The target was a bacterial GIY-YIG domain-containing protein.

Target sequence: MVRQRSWSVYLVRCGDGALYTGITTDVSRRFAQHQQNGGKGAKYLRGKGPLQIVFKKEIGRRGLALRIERKIKRLSKGRKEELIEQDDMIKHMVTQAKEEPGSLACRA

Starting nanobody, numbered sequentially along the chain: QWQLVESGGGLVQAGGSLRLSCTASGFTFSNYQTAWYRQTAGNEREWVAFIIPKGKAGYAKSVKGRFTISRDNAKNTVYLQMNSLKPEDTAVYYCATNRKDSSGNFRLHWGQGTPVTVSS

Folding the sequences together gives this model.
């Protein structure tokens, strides 16, 4: 029996310097899809090459990874740059996301 | 272990040029994306450029058209050619590469830095 793969959050630097945030269970495979001029990569990244992965963190369950993705997407570019450079920032965000009501079994 | 060593920094007059080098040891550059960052005193590091294994490059808006990143895989070296330098380009320049740790997470691995001063 194959266990479910863990979800990771990752950031991609575009050729113009913009940052893209995503989640996946296989960052290498997903990044390869983004680099191809095909339909499987994110539409936002089309024509934005070359691309560089600048951050990846294994998170775990999809729901938690989605919360972290939303938090990162709301950050200013300067705050995303801090996230890439500082290990403590992502650890703090993960801790906060686990403590939010939506991280527990939500009845609503 | 993995080391990145930057060189080629120095003092240069505005409008001038410098070529920075980043030589890797303990690993082979050809399989890794490599970037240049820079840092002024009291500020966070600013991304400058990166190059992917196949040679395509990306640039920050502030340096595009003036700086060129390139690689020489035979020498295990990445270069930053800096032309039309401005006083605002004064910084310590760092080479960085994406390093996968044993857990599969990505962290930037940094060199020691090479200082560049552009006088007006």
């Amino acid at each position: 029996m194959v266990r479910q793969r863990s979800w990771s959050v990752y950031l991609v630097r575009c050729g113009d310097g913009a940052l893209y945030t995503g989640i996946t269970t296989d960052v290498s495979r997903r990044f390869a899809q983004h680099q191809q001029n095909g339909g499987k990569g994110a539409k936002y990244l089309r024509g934005k090459g070359p691309l560089q992965i600048v951050f990846k963190k294994e998170i775990g369950r999809r729901g938690l990874a989605l919360r972290i993705e939303r938090k990162i997407k709301r950050l200013s570019k300067g705050r995303k740059e801090e996230l890439i450079e500082q290990d403590d920032m992502i650890k703090h965000m993960v801790t906060q996301a686990k403590e939010e009501p939506g991280s527990l079994a939500c009845r609503a | 272990q993995w080391q990145l060593v930057e060189s080629g920094g120095g003092l240069v007059q505005a409008g001038g040029s410098l070529r920075l080098s980043c030589t890797a040891s303990g690993f082979t550059f050809s399989n890794y994306q490599t970037a240049w960052y820079r840092q002024t005193a009291g500020n966070e590091r600013e991304w400058v450029a990166f190059i992917i294994p196949k040679g395509k490059a990306g640039y920050a808006k502030s340096v595009k058209g003036r700086f060129t990143i390139s690689r020489d895989n035979a020498k295990n070296t990445v270069y930053l050619q800096m032309n039309s330098l401005k006083p605002e380009d004064t910084a310590v320049y760092y080479c960085a590469t994406n390093r996968k740790d044993s857990s599969g997470n990505f962290r930037l691995h940094w060199g020691q830095g090479t200082p560049v001063t552009v006088s007006s």

All structures and effects described here were computed predictions, and none was confirmed by experiment.

## Candidate 1: G58A

As for G58A, the binder ended up with better predicted binding. In CDR2, G58 had only grazed the target's loop residues G15 and P50, whereas alanine packed against both. The added methyl group probably filled a small gap, outweighing the loss of a backbone hydrogen bond from binder Y59 to target G15 and a contact from binder W47 to target D16. This candidate became the parent sequence, the base for further mutations.

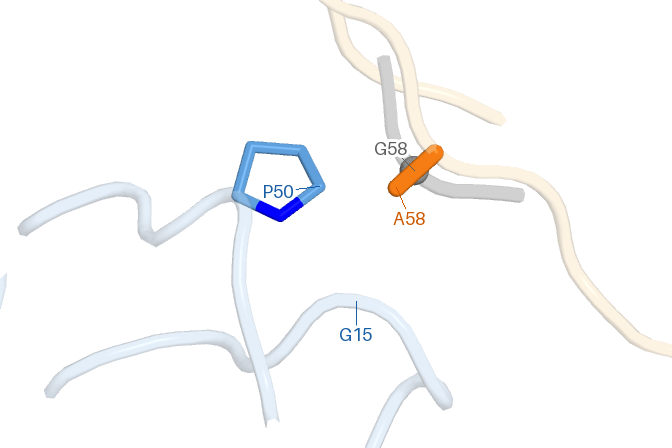
G58A, with the old residue in gray, the new side chain in orange, and target G15 and P50 in blue. Here and below, any dashes link polar atoms that lie close in one sampled model; the text counts only contacts that most of the models share.

## Candidate 2: F50Y

In the F50Y variant, modelled binding was far weaker than in the parent sequence. F50 in CDR2 had rested against target R13, C14, P50, L51 and Q52. Tyrosine added hydrogen bonds to the P50 and L51 backbone but lost C14, and binder F106 lost target F55. Burying the hydroxyl may have cost more than its bonds repaid. F50 stayed.

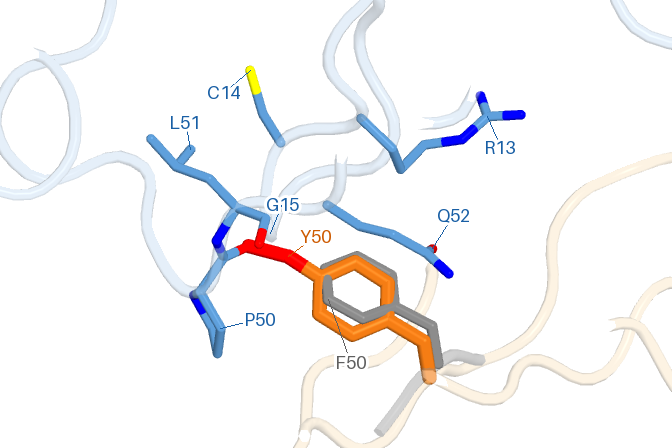
F50Y beside target R13, C14, G15, P50, L51 and Q52.

## Candidate 3: I52L/A57I

Predicted binding after I52L/A57I improved. In CDR2, residue 52 traded packing against target P50 for Q52, while residue 57 still only brushed P50. Framework E44 left the like-charged target E82 and met E81, though binder Q33 and L108 lost contacts with target L51 and I84, respectively. New packing or reduced repulsion could explain the gain, but neither mutation could be credited alone. Both were kept.

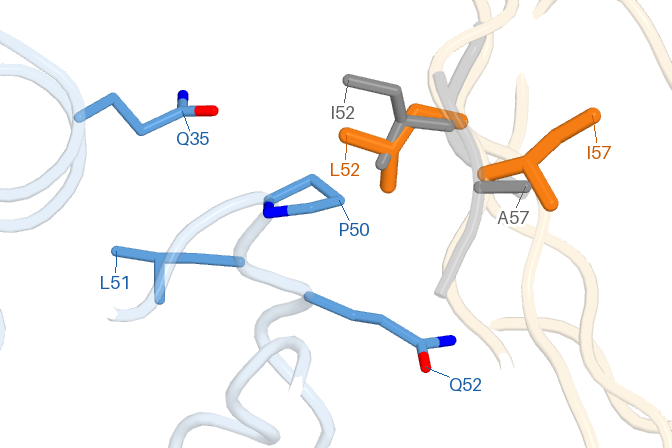
I52L/A57I with target Q35, P50, L51 and Q52.

## Candidate 4: Y59F/R107S

With Y59F/R107S, the binder was predicted to bind worse. Residue 59 in CDR2 stayed marginally in contact with target G15. In CDR3, serine gave up arginine's salt bridge to target D87 and its packing against F55. That seemed the likelier cause, although the mutations were not separated and binder L108 regained target I84. Neither was kept.

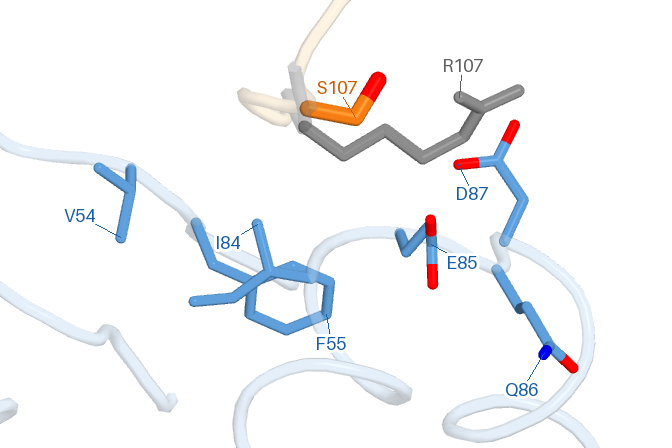
R107S with target V54, F55 and I84 through D87.

## Candidate 5: Q33Y/N105S

The Q33Y/N105S variant had a far weaker computed hold on the target. In the parent sequence, Q33 in CDR1 lay against target Q52 and hydrogen-bonded to the I53 backbone, while N105 in CDR3 did likewise with target K57 and the E58 backbone. Neither replacement could be placed reliably, so the cause remained uncertain. Both were dropped.

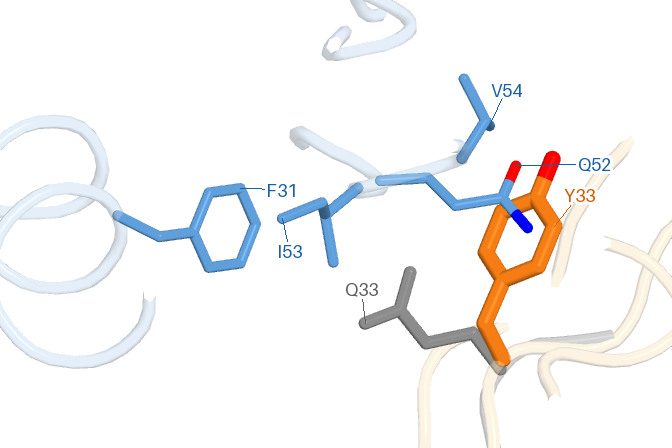
Q33Y laid onto the parent's pose, with target F31, Q52, I53 and V54.

## Candidate 6: A58V/L108W

Modelled binding after A58V/L108W deteriorated sharply. Binder A58 had fitted against target G15 and P50, and L108 in CDR3 against target V54. Either larger side chain might have crowded its site, but there was no trustworthy pose to show it. The parent sequence stood.

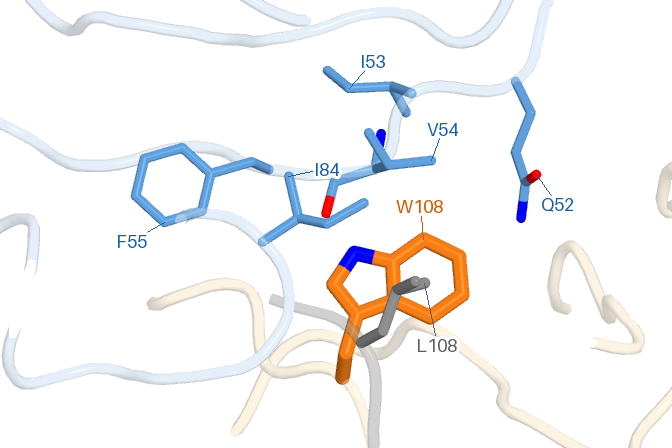
L108W laid onto the parent's pose, with target Q52 through F55 and I84.

## Candidate 7: F106Y

As for F106Y, the binder was expected to bind about as well as before. Either ring at this CDR3 position lay against target I53, F55 and K56, and the backbone hydrogen bond with K56 persisted. Tyrosine lost target V54, binder R107 lost F55, and the new hydroxyl found no target partner. The parent sequence was unchanged.

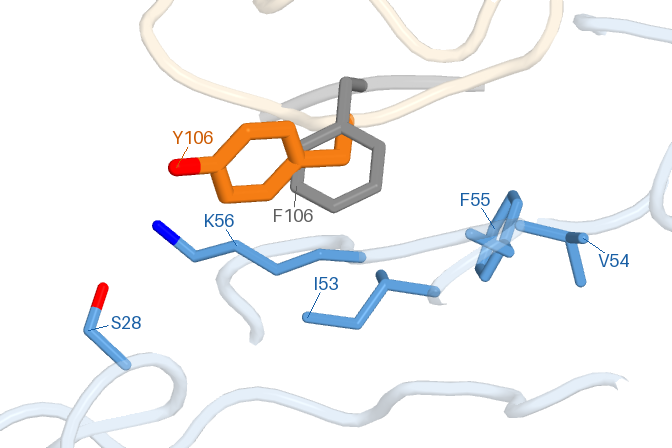
F106Y with target S28 and I53 through K56.

## Candidate 8: G104Q/L108Y

In the G104Q/L108Y variant, predicted binding was far weaker. Within CDR3, the G104 backbone had hydrogen-bonded to target K56, and L108 had touched target V54. Glycine permits backbone shapes that other residues resist, so loop strain was plausible, as was crowding by tyrosine. The pose was too uncertain to decide, and both mutations were discarded.

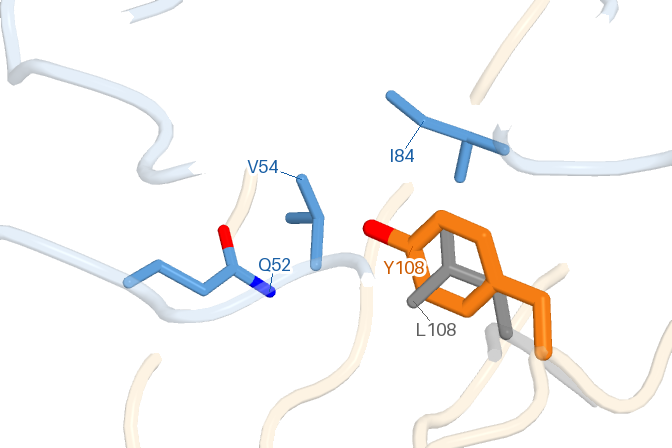
L108Y with target Q52, V54 and I84.

## Candidate 9: T34S

Computed binding after T34S remained comparable. Both side chains at this CDR1 position only skimmed target Q52. Farther away, binder R107 and L108 gained hydrogen bonds to the backbone of target E85 and I84, while binder E44, R45 and R107 lost packing against target E81, E85 and D87, respectively. These shifts may have cancelled out. T34S was not kept.

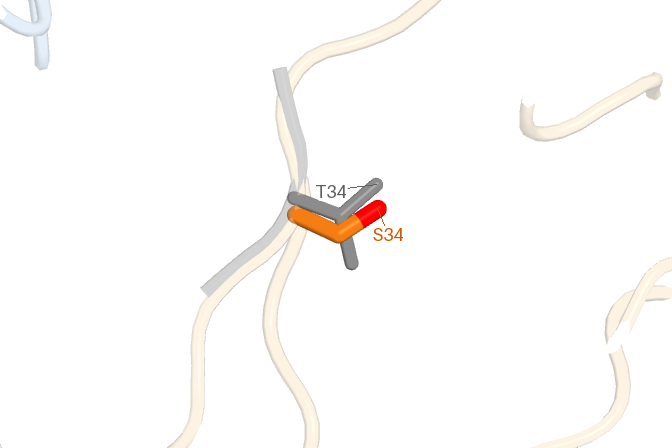
T34S, with no target residue close enough to draw.

## Candidate 10: N98T

With N98T, the binder ended up binding better in the prediction. N98 in CDR3 had hydrogen-bonded to the backbone of target I53. Threonine preserved that bond, added one to target Q52 and packed against I53, so its combination of hydroxyl and methyl groups apparently suited this strand. Binder L108 also regained target I84, while F106 lost target V54. N98T joined the parent sequence.

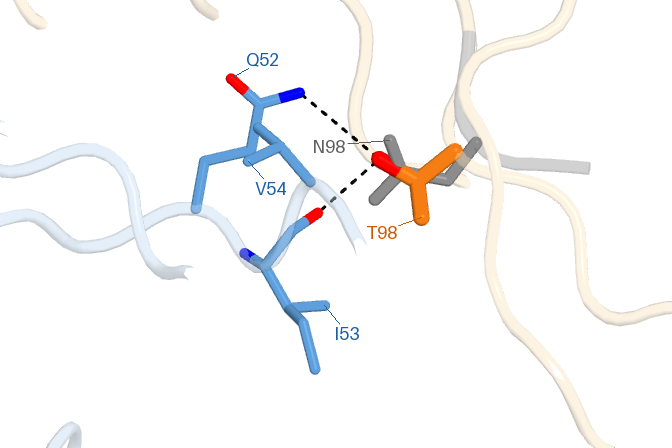
N98T with target Q52, I53 and V54.

## Candidate 11: Q33W

In the Q33W variant, the modelled association was far weaker than in the parent sequence. Tryptophan replaced the slim amide that had lain against target Q52 and bonded to the I53 backbone. No dependable pose emerged, but this lone mutation suggested that a bulky ring fitted poorly there. Q33 stayed.

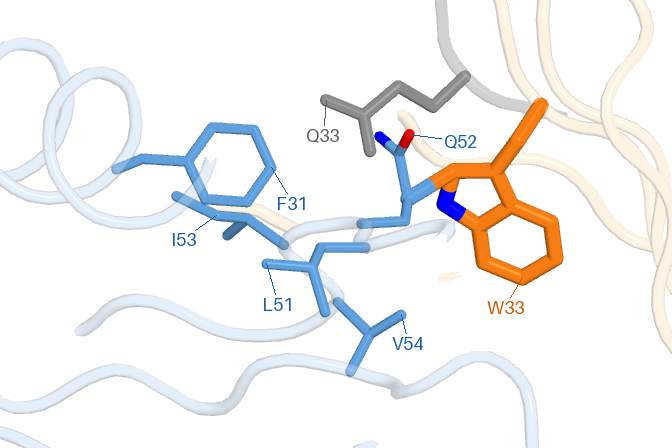
Q33W laid onto the parent's pose, with target F31 and L51 through V54.

## Candidate 12: G104I/R107Q

Predicted binding after G104I/R107Q deteriorated greatly. In CDR3, residue 104 lost its backbone hydrogen bond to target K56. Q107 maintained arginine's contacts with target F55 and the L83 and Q86 backbone but, being neutral, lost the D87 salt bridge. Binder T98 and L108 also shed contacts, hinting at a wider disturbance of the loop that either mutation could have caused. Neither was retained.

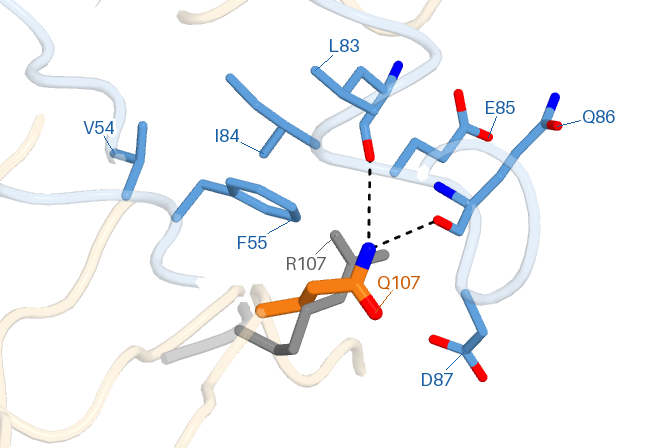
R107Q with target V54, F55 and L83 through D87.

## Candidate 13: F106Y

As for F106Y, now made alongside T98, the binder ended up with better computed binding. Tyrosine preserved the packing against target I53, F55 and K56 and the backbone bond with K56, and this time it also hydrogen-bonded to S28 in a target helix. The parent sequence differed from that of candidate 7 only by N98T, which perhaps positioned CDR3 so that the hydroxyl could reach a partner. F106Y was carried forward.

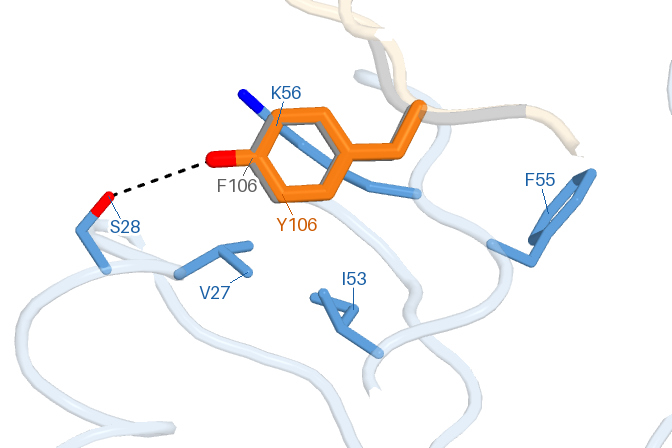
F106Y with target V27, S28, I53, F55 and K56.

## Candidate 14: T34S/L52I

In the T34S/L52I variant, predicted binding was weaker. Binder residue 34 remained peripheral, but isoleucine at 52 gave up leucine's packing against target Q52, and binder T98 lost its hydrogen bond to that residue. Because T34S alone had been neutral in an earlier parent, L52I was the likelier cause. Both were dropped.

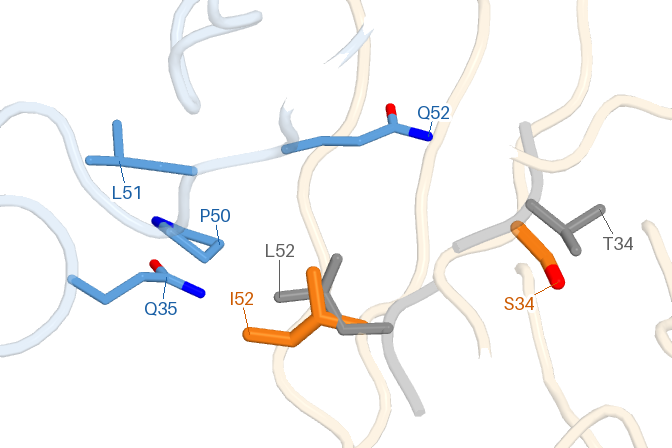
T34S/L52I with target Q35, P50, L51 and Q52.

## Candidate 15: L52G/R107Y

Modelled binding after L52G/R107Y remained comparable. Glycine lost the packing against target Q52, and tyrosine lost the D87 salt bridge, merely grazing target V54. Binder Q33 switched its hydrogen bond from target I53 to L51, framework R45 exchanged its salt bridge with target E85 for a backbone hydrogen bond, and binder F50 lost target R13. The contacts did not explain why these losses were tolerated. The parent sequence stood.

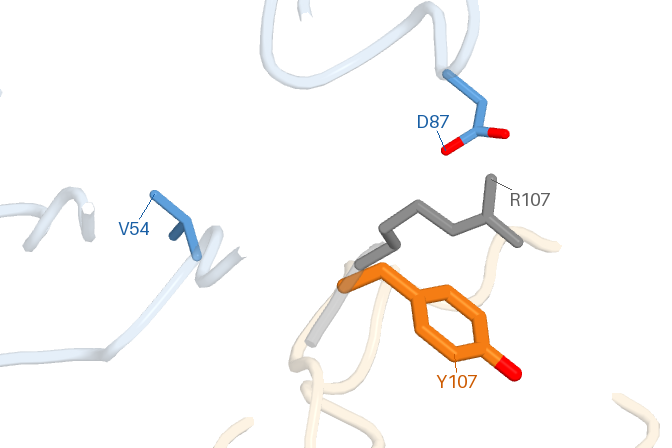
R107Y with target V54 and D87.

## Candidate 16: Q33F

With Q33F, the binder was predicted to bind far worse. Phenylalanine's side chain could not reproduce glutamine's hydrogen bond to the target I53 backbone and, like the other aromatics here, had no reliable placement. Excess bulk beside target Q52 was a possible shared cause. The mutation was discarded.

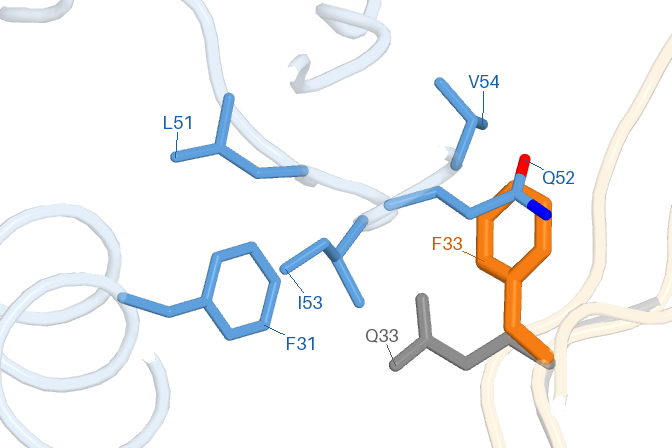
Q33F laid onto the parent's pose, with target F31 and L51 through V54.

## Candidate 17: A35L/A58G

In the A35L/A58G variant, computed binding was far weaker, and the pose was uncertain. A58G removed the methyl group that had met target G15 and P50, while A35L enlarged a CDR1 residue that had scarcely reached target Q52. The starting design had held a pose with G58, which cast suspicion on A35L without isolating it. Neither was kept.

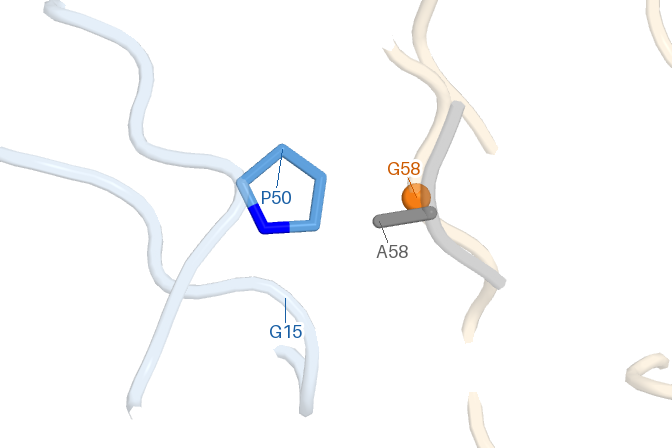
A58G with target G15 and P50.

## What the predictions favored

The best design was candidate 13, which carried I52L/A57I/G58A/N98T/F106Y. Its interface was confidently modelled, and its predicted binding was far better than at the start.

Final sequence: QWQLVESGGGLVQAGGSLRLSCTASGFTFSNYQTAWYRQTAGNEREWVAFILPKGKIAYAKSVKGRFTISRDNAKNTVYLQMNSLKPEDTAVYYCATTRKDSSGNYRLHWGQGTPVTVSS

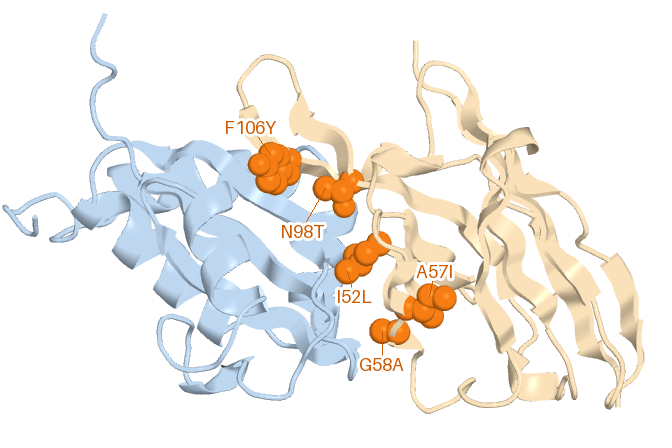
The final complex, with the target in pale blue, the binder in pale orange and the mutated side chains as orange spheres.

The predictions favored a binder that followed the target strand from Q52 to E58, hydrogen-bonding to it through Q33, T98, N105 and the backbones of G104 and Y106. Modest changes served best: threonine at 98 for both bonding and packing, tyrosine at 106 once it could reach target S28, and alanine at 58 against target G15 and P50. Binder F50 and L52 supplied nonpolar packing around target Q52, while binder R45 and R107 paired with the acidic target E85 and D87, although L52 and R107 could be replaced together at little cost.

The predictions disfavored aromatic rings at binder position 33 and a hydroxyl on F50. Less certainly, because those mutations came in pairs, they also argued against replacing G104 or adding bulk at A35, A58 or L108.